Q: The target is a DNA-binding helix-turn-helix protein from Pseudomonadota: MNTPLKIARKRKNLTLMQVAELIKSDAGNISRIERGQQTPSKELVEKLVALFKDEGLTELHILFPERYTD

The starting nanobody is: EVQLVESGGGLVQAGGSLRLSCAASGFTFSDYYMDWYRQAPGKQRVVVASISKNGKPLYSNSVKGRFTISRDNAKNTVYLQMNSLKPEDTAVYYCAANLIRSEELTLYFYWGQGTQVTVSS

Predicted starting complex, target first:
Amino acid sequence: MNTPLKIARKRKNLTLMQVAELIKSDAGNISRIERGQQTPSKELVEKLVALFKDEGLTELHILFPERYTD
Amino acid sequence: EVQLVESGGGLVQAGGSLRLSCAASGFTFSDYYMDWYRQAPGKQRVVVASISKNGKPLYSNSVKGRFTISRDNAKNTVYLQMNSLKPEDTAVYYCAANLIRSEELTLYFYWGQGTQVTVSS
Repeated sequence: MNTPLKIARKRKNLTLMQVAELIKSDAGNISRIERGQQTPSKELVEKLVALFKDEGLTELHILFPERYTD
Repeated sequence: EVQLVESGGGLVQAGGSLRLSCAASGFTFSDYYMDWYRQAPGKQRVVVASISKNGKPLYSNSVKGRFTISRDNAKNTVYLQMNSLKPEDTAVYYCAANLIRSEELTLYFYWGQGTQVTVSS
């Protein structure tokens, strides 16, 4: 499923490991978050929004990815 | 050409109310999620409220119960009714439109210019 976070990551041409390194997390954590299977901490949400702001990513996209699927 | 034009901002005393409007053009309004964001001085722009294409609202915890988002698809306009305003609500408020096309792996996202809201104590 292509969640907003996955779309933003792919548009920025970043791997899960690269994202994890940039925001001081791990690739497994980022994978679960982008699949909607784990709720990130407030701090992690802020870092992801900052990283992907030019791609239009918001906290709602991260916290409620199911809202933005067809 | 996509345009989002906010209006309705201003100076208001704490406990007061304001109604923001955002007029949209250049895209199929009824297909888009419409959002309100705000940016307080020295802080990141954060989402305040969102309304789905089907009219389902979602609010940040800081405004839930005080703010109401609504849309009028016939007028291509989204609104934010802000009640019980607090000094911490002081910010530039931005209208945004977004649409995800999963098959294209594309997020369409547009911002307005912003309208200032100042809440005095």

A: Every structure and binding outcome here is predicted, and none is measured.

Q: Numbering each chain sequentially, the first round is Tyr33Trp in the binder's CDR1. The tyrosine lies against target Arg67 and Tyr68 and hydrogen-bonds to the Arg67 backbone. What happens?

A: Predicted affinity decreases, and no reliable complex emerges. The larger ring may fit poorly, and it lacks tyrosine's hydroxyl. The starting sequence remains the working design.

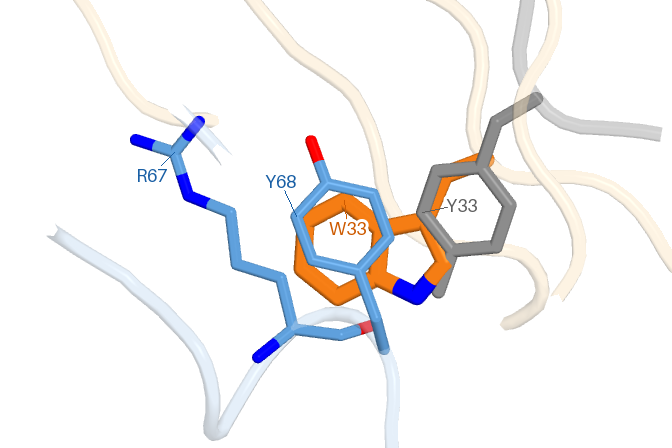
Tyr33Trp is shown with the old side chain gray, the new one orange, and target Arg67 and Tyr68 blue. Dashes in these pictures mark polar contacts in a single prediction; the text follows the consensus of the predictions, so the two can differ.

Q: What about Ser52Tyr in CDR2, where the serine only grazes target Arg67?

A: Computed binding goes down, with the binder's placement uncertain. There may be too little room for a ring.

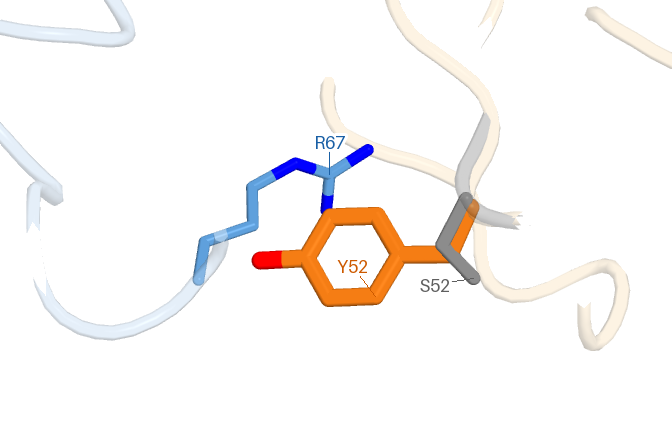
Ser52Tyr is overlaid on the earlier pose beside target Arg67.

Q: Binder Ser50, also in CDR2, hydrogen-bonds to target Arg67. How does Ser50Trp fare?

A: Predicted binding is reduced, with no dependable pose. Tryptophan probably sacrifices that bond and crowds the site.

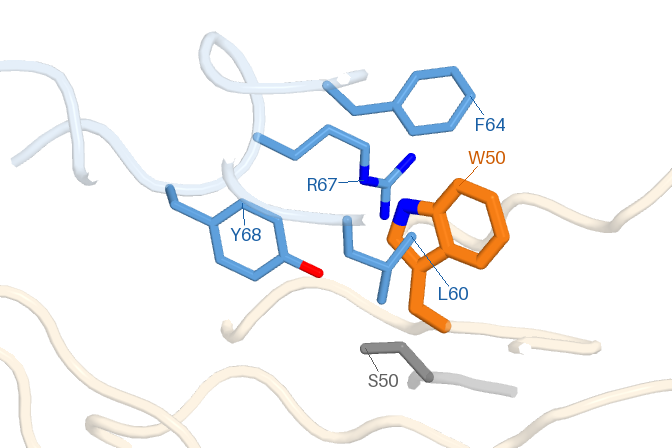
Ser50Trp appears with target Leu60, Phe64, Arg67 and Tyr68.

Q: Ile51Asp changes a CDR2 residue that hardly reaches target Arg67. Does it matter?

A: Predicted affinity increases, and Ile51Asp enters the working design. The aspartate also hardly reaches Arg67, while binder Leu105 gains contact with target Lys10. The effect may be indirect, since the local contacts don't explain it.

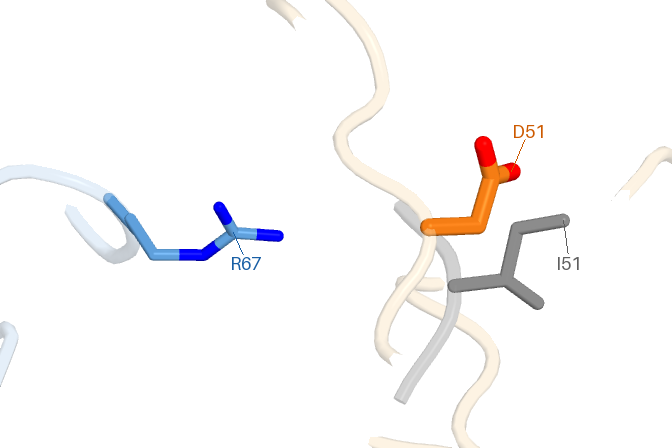
Ile51Asp is drawn near target Arg67.

Q: Leu58 in CDR2 rests against target Phe64 and Arg67. What does Leu58Ile do?

A: Predicted binding is essentially unchanged, so leucine stays. Isoleucine touches the same pair, suggesting that either similarly sized aliphatic side chain suits this patch.

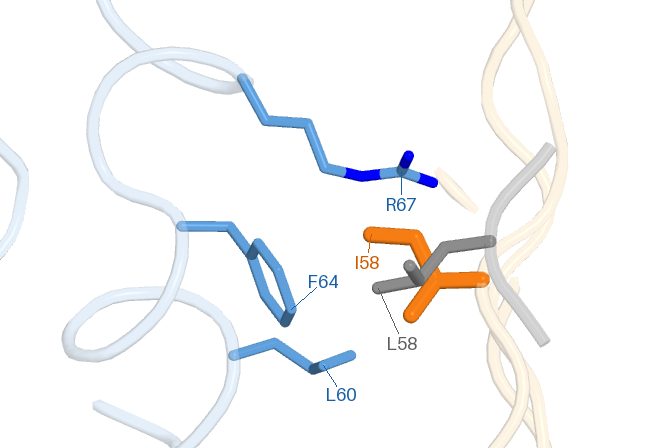
Leu58Ile is shown with target Leu60, Phe64 and Arg67.

Q: And Leu107Gln in CDR3? The leucine sits against target Gly56, Leu57 and His61.

A: Computed binding goes down sharply, and no convincing pose is found. A polar amide is probably a poor substitute for leucine's nonpolar packing.

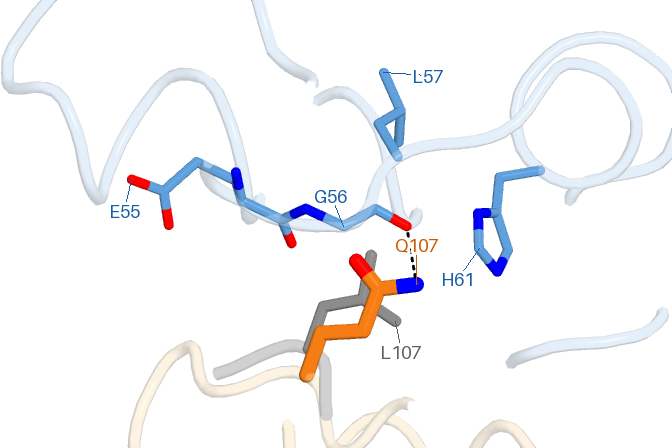
Leu107Gln appears beside target Gly56, Leu57 and His61.

Q: Binder Leu105 touches target Ile7, Lys10 and Arg11, and its backbone hydrogen-bonds to Arg11. What comes of Leu105Asn?

A: Predicted affinity stays about level, and the mutation is not kept. Asparagine only brushes those residues, but binder Thr106 gains a hydrogen bond to Arg11, which may offset the lost packing.

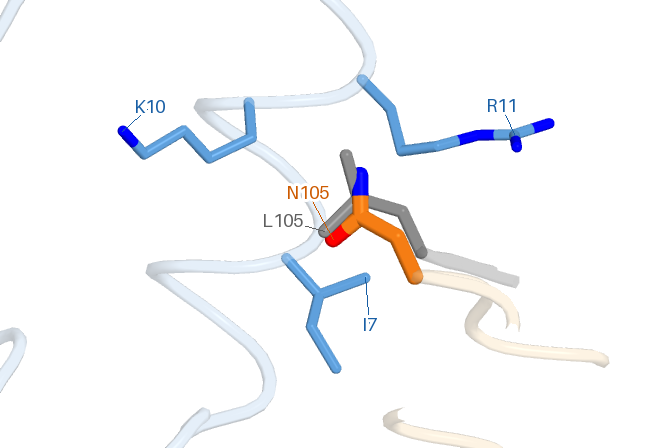
Leu105Asn is drawn with target Ile7, Lys10 and Arg11.

Q: Binder Ser50 now bonds to target Arg67 through both backbone and side chain. What about Ser50Asp?

A: Predicted binding is reduced. Aspartate forms a salt bridge with target Arg67, hydrogen-bonds to Tyr68 and touches Leu60, but binder Leu105 stops packing against target Arg11. That loss, or the cost of burying a charge, may outweigh the new contacts.

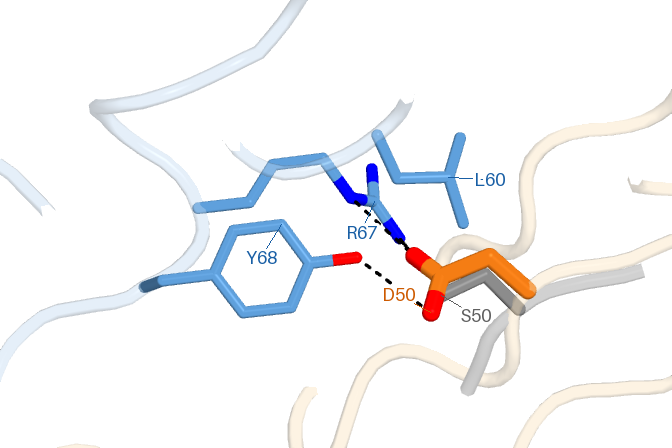
Ser50Asp is shown among target Leu60, Arg67 and Tyr68.

Q: Ser102 in CDR3 touches target Asn2 and hydrogen-bonds to Asp70 through backbone and side chain. How does Ser102Glu do?

A: Computed binding goes down. Glutamate keeps only the Asn2 contact, and binder Leu105 loses its hold on target Arg11. Repulsion from the negatively charged Asp70 plausibly shifts the loop.

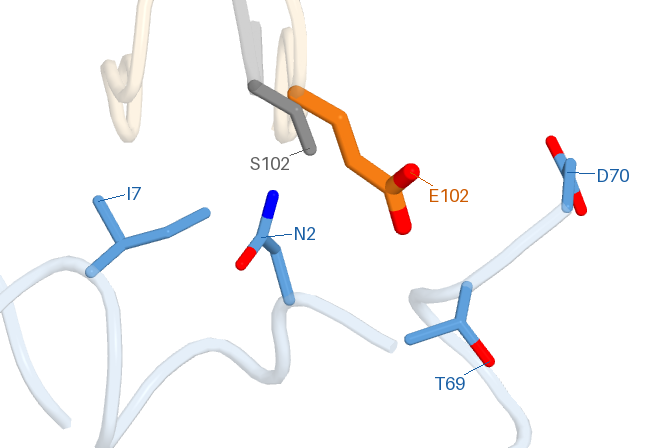
Ser102Glu appears with target Asn2 and Asp70.

Q: What if Leu107Thr replaces the binder leucine lying against target Gly56, Leu57 and His61?

A: Predicted affinity decreases greatly, leaving no trustworthy pose. Threonine is shorter and more polar, so it likely cannot cover the same surface.

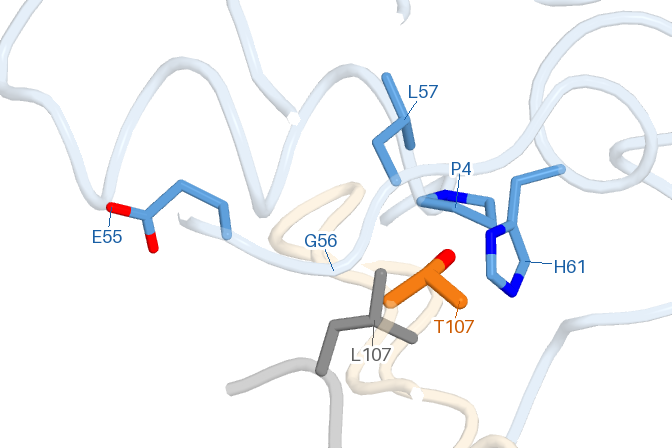
Leu107Thr is overlaid on the earlier pose near target Gly56, Leu57 and His61.

Q: Ile100 in CDR3 leans on target Pro4 and Tyr68. What follows from Ile100Thr?

A: Computed binding goes up substantially, and the working design now carries Ile51Asp and Ile100Thr. Threonine hydrogen-bonds to the target's Tyr68 backbone and touches Asp70. Binder Thr106 also gains a bond to target Arg11, and binder Leu107 reaches target Ile7. A small hydroxyl-bearing residue seems to satisfy the backbone while letting the loop settle.

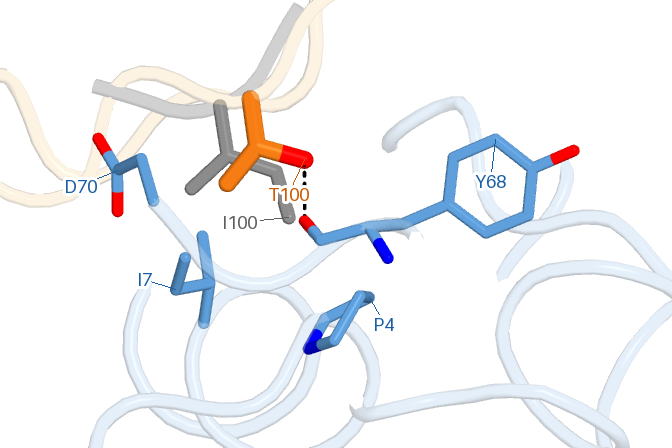
Ile100Thr is drawn with target Pro4, Tyr68 and Asp70.

Q: Then Thr100Arg, replacing that threonine at target Tyr68 and Asp70?

A: Predicted binding is greatly reduced, and the binder has no clear placement. Arginine could in principle pair with Asp70, but is probably too long for this space.

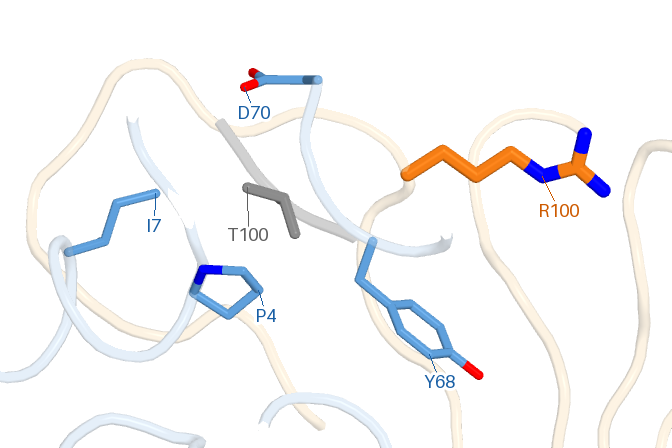
Thr100Arg is superimposed on the earlier pose beside target Tyr68 and Asp70.

Q: Binder Ser50 currently hydrogen-bonds to target Arg67 and Tyr68. What does Ser50Tyr give?

A: A large decrease in predicted affinity, without a reliable complex. Tyrosine keeps a hydroxyl, but its ring likely crowds the site, as suspected for tryptophan.

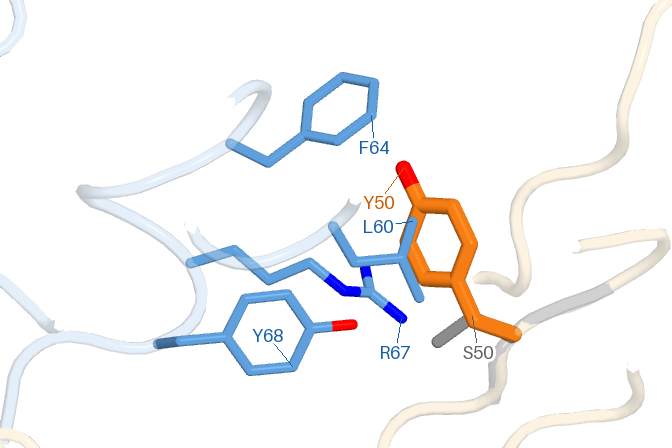
Ser50Tyr is laid onto the earlier pose among target Leu60, Phe64, Arg67 and Tyr68.

Q: And Ser50Thr, starting from the same bonds to target Arg67 and Tyr68?

A: Computed binding goes down steeply. Threonine loses those bonds and instead touches target Leu60, as binder Asp35 now does. Binder Asn98 also loses its bond to target His61. Even an added methyl group appears to upset serine's bonding geometry.

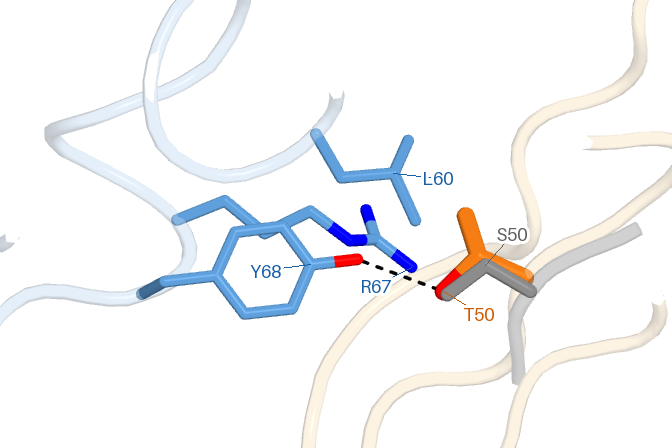
Ser50Thr appears with target Leu60, Arg67 and Tyr68.

Q: Thr106 in CDR3 hydrogen-bonds to target Arg11. How does the round with Thr106Leu go?

A: Predicted binding is much reduced, and the pose becomes uncertain. Leucine's side chain cannot make that bond, which may help anchor the loop.

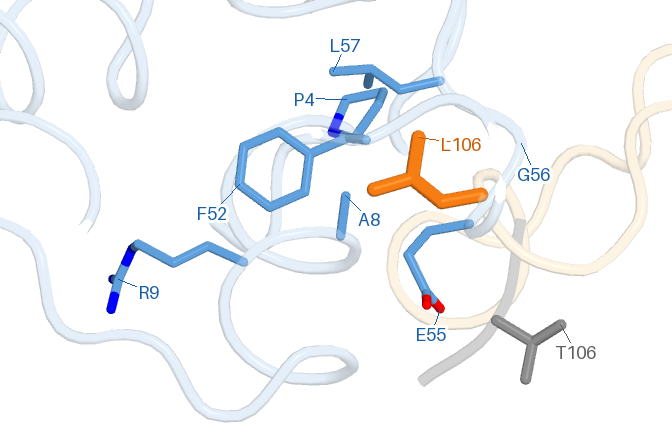
Thr106Leu is overlaid on the earlier pose with target Pro4, Ala8, Glu55 and Gly56.

Q: Binder Leu107 now contacts target Pro4, Ile7, Gly56 and Leu57. What about Leu107Lys?

A: Predicted affinity decreases sharply, with no credible arrangement of the pair. This largely nonpolar patch probably accommodates a charge poorly, consistent with the glutamine and threonine results.

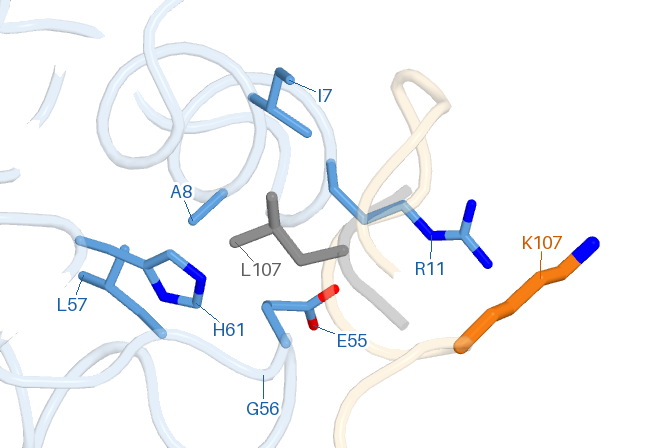
Leu107Lys is set on the earlier pose near target Ile7, Gly56 and Leu57.

Q: Leu58Phe changes the binder leucine resting on target Phe64 and Arg67. What is the result?

A: Computed binding goes down a long way. Phenylalanine touches target Leu60 and Phe64 but leaves Arg67. Since the tolerated isoleucine keeps that contact, shape seems to matter here beyond hydrophobicity alone.

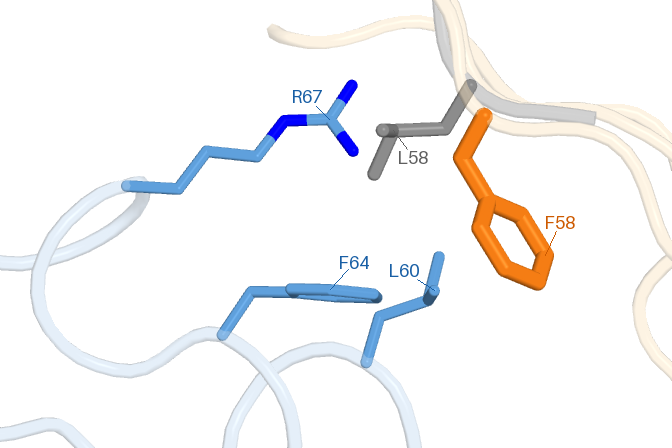
Leu58Phe is shown beside target Leu60, Phe64 and Arg67.

Q: Phe109 in CDR3 lies over target Gly56 and Thr58. What does Phe109Thr do?

A: Predicted binding is improved, and the mutation joins the working design. Threonine still touches Gly56 and now hydrogen-bonds to its backbone. Binder Asp35 and Tyr37 gain packing against target Leu60, though binder Asn98 loses its bond to target His61. The backbone of this target loop may be better served by a small polar partner than by a ring.

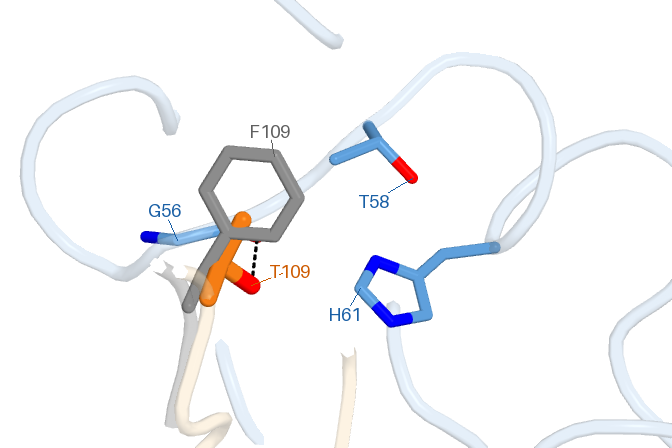
Phe109Thr is drawn with target Gly56, Thr58 and His61.

Q: Asp35 in CDR1 now touches target Leu60. How does Asp35Tyr fare?

A: Predicted affinity decreases greatly, and no dependable pose remains, so aspartate stays. A ring can pack well against leucine, but probably lacks the room here.

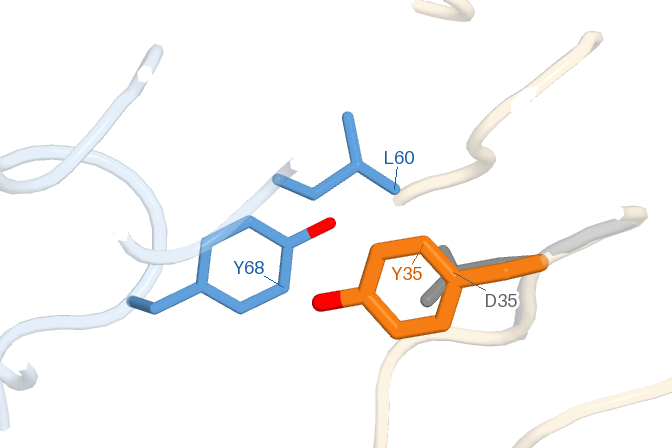
Asp35Tyr is overlaid on the earlier pose near target Leu60 and Tyr68.

Q: Which design comes out best overall?

A: The one carrying Ile51Asp, Ile100Thr and Phe109Thr. Its predicted binding is greatly improved over the start, and its interface is modelled with confidence.

Its sequence is: EVQLVESGGGLVQAGGSLRLSCAASGFTFSDYYMDWYRQAPGKQRVVVASDSKNGKPLYSNSVKGRFTISRDNAKNTVYLQMNSLKPEDTAVYYCAANLTRSEELTLYTYWGQGTQVTVSS

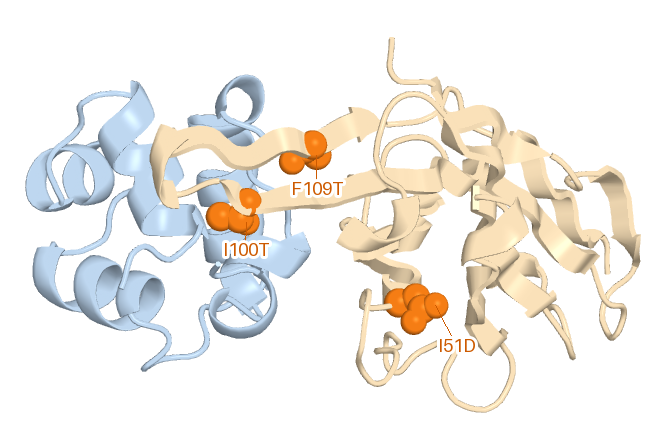
The final complex has the target in pale blue and the binder in pale orange, with the mutated side chains as orange spheres.

Q: So what does this target want from a binder?

A: The predictions favor small hydroxyl side chains at its polar sites. Binder Ser50 bonds to target Arg67 and Tyr68, binder Ser102 to target Asp70, and binder Thr106 to target Arg11. Threonines at binder positions 100 and 109 reach the target backbone at Tyr68 and Gly56, respectively.

They also favor well-fitted packing: binder Leu107 on target Pro4, Ile7, Gly56 and Leu57, leucine or isoleucine at binder position 58 against target Phe64 and Arg67, and binder Tyr33 over target Arg67 and Tyr68. The binder's framework residues Tyr37 and Val47 cover target Thr58 to Leu60, though no mutation tests them. Binder Asp51 is favored for unclear reasons, and position 105 tolerates asparagine.

In the binder, the predictions argue against extra bulk at positions 33, 35, 50, 52 and 58, polar or charged residues at 107, arginine at 100 and leucine at 106. They also disfavor glutamate at 102 and aspartate at 50, even though the latter forms a salt bridge.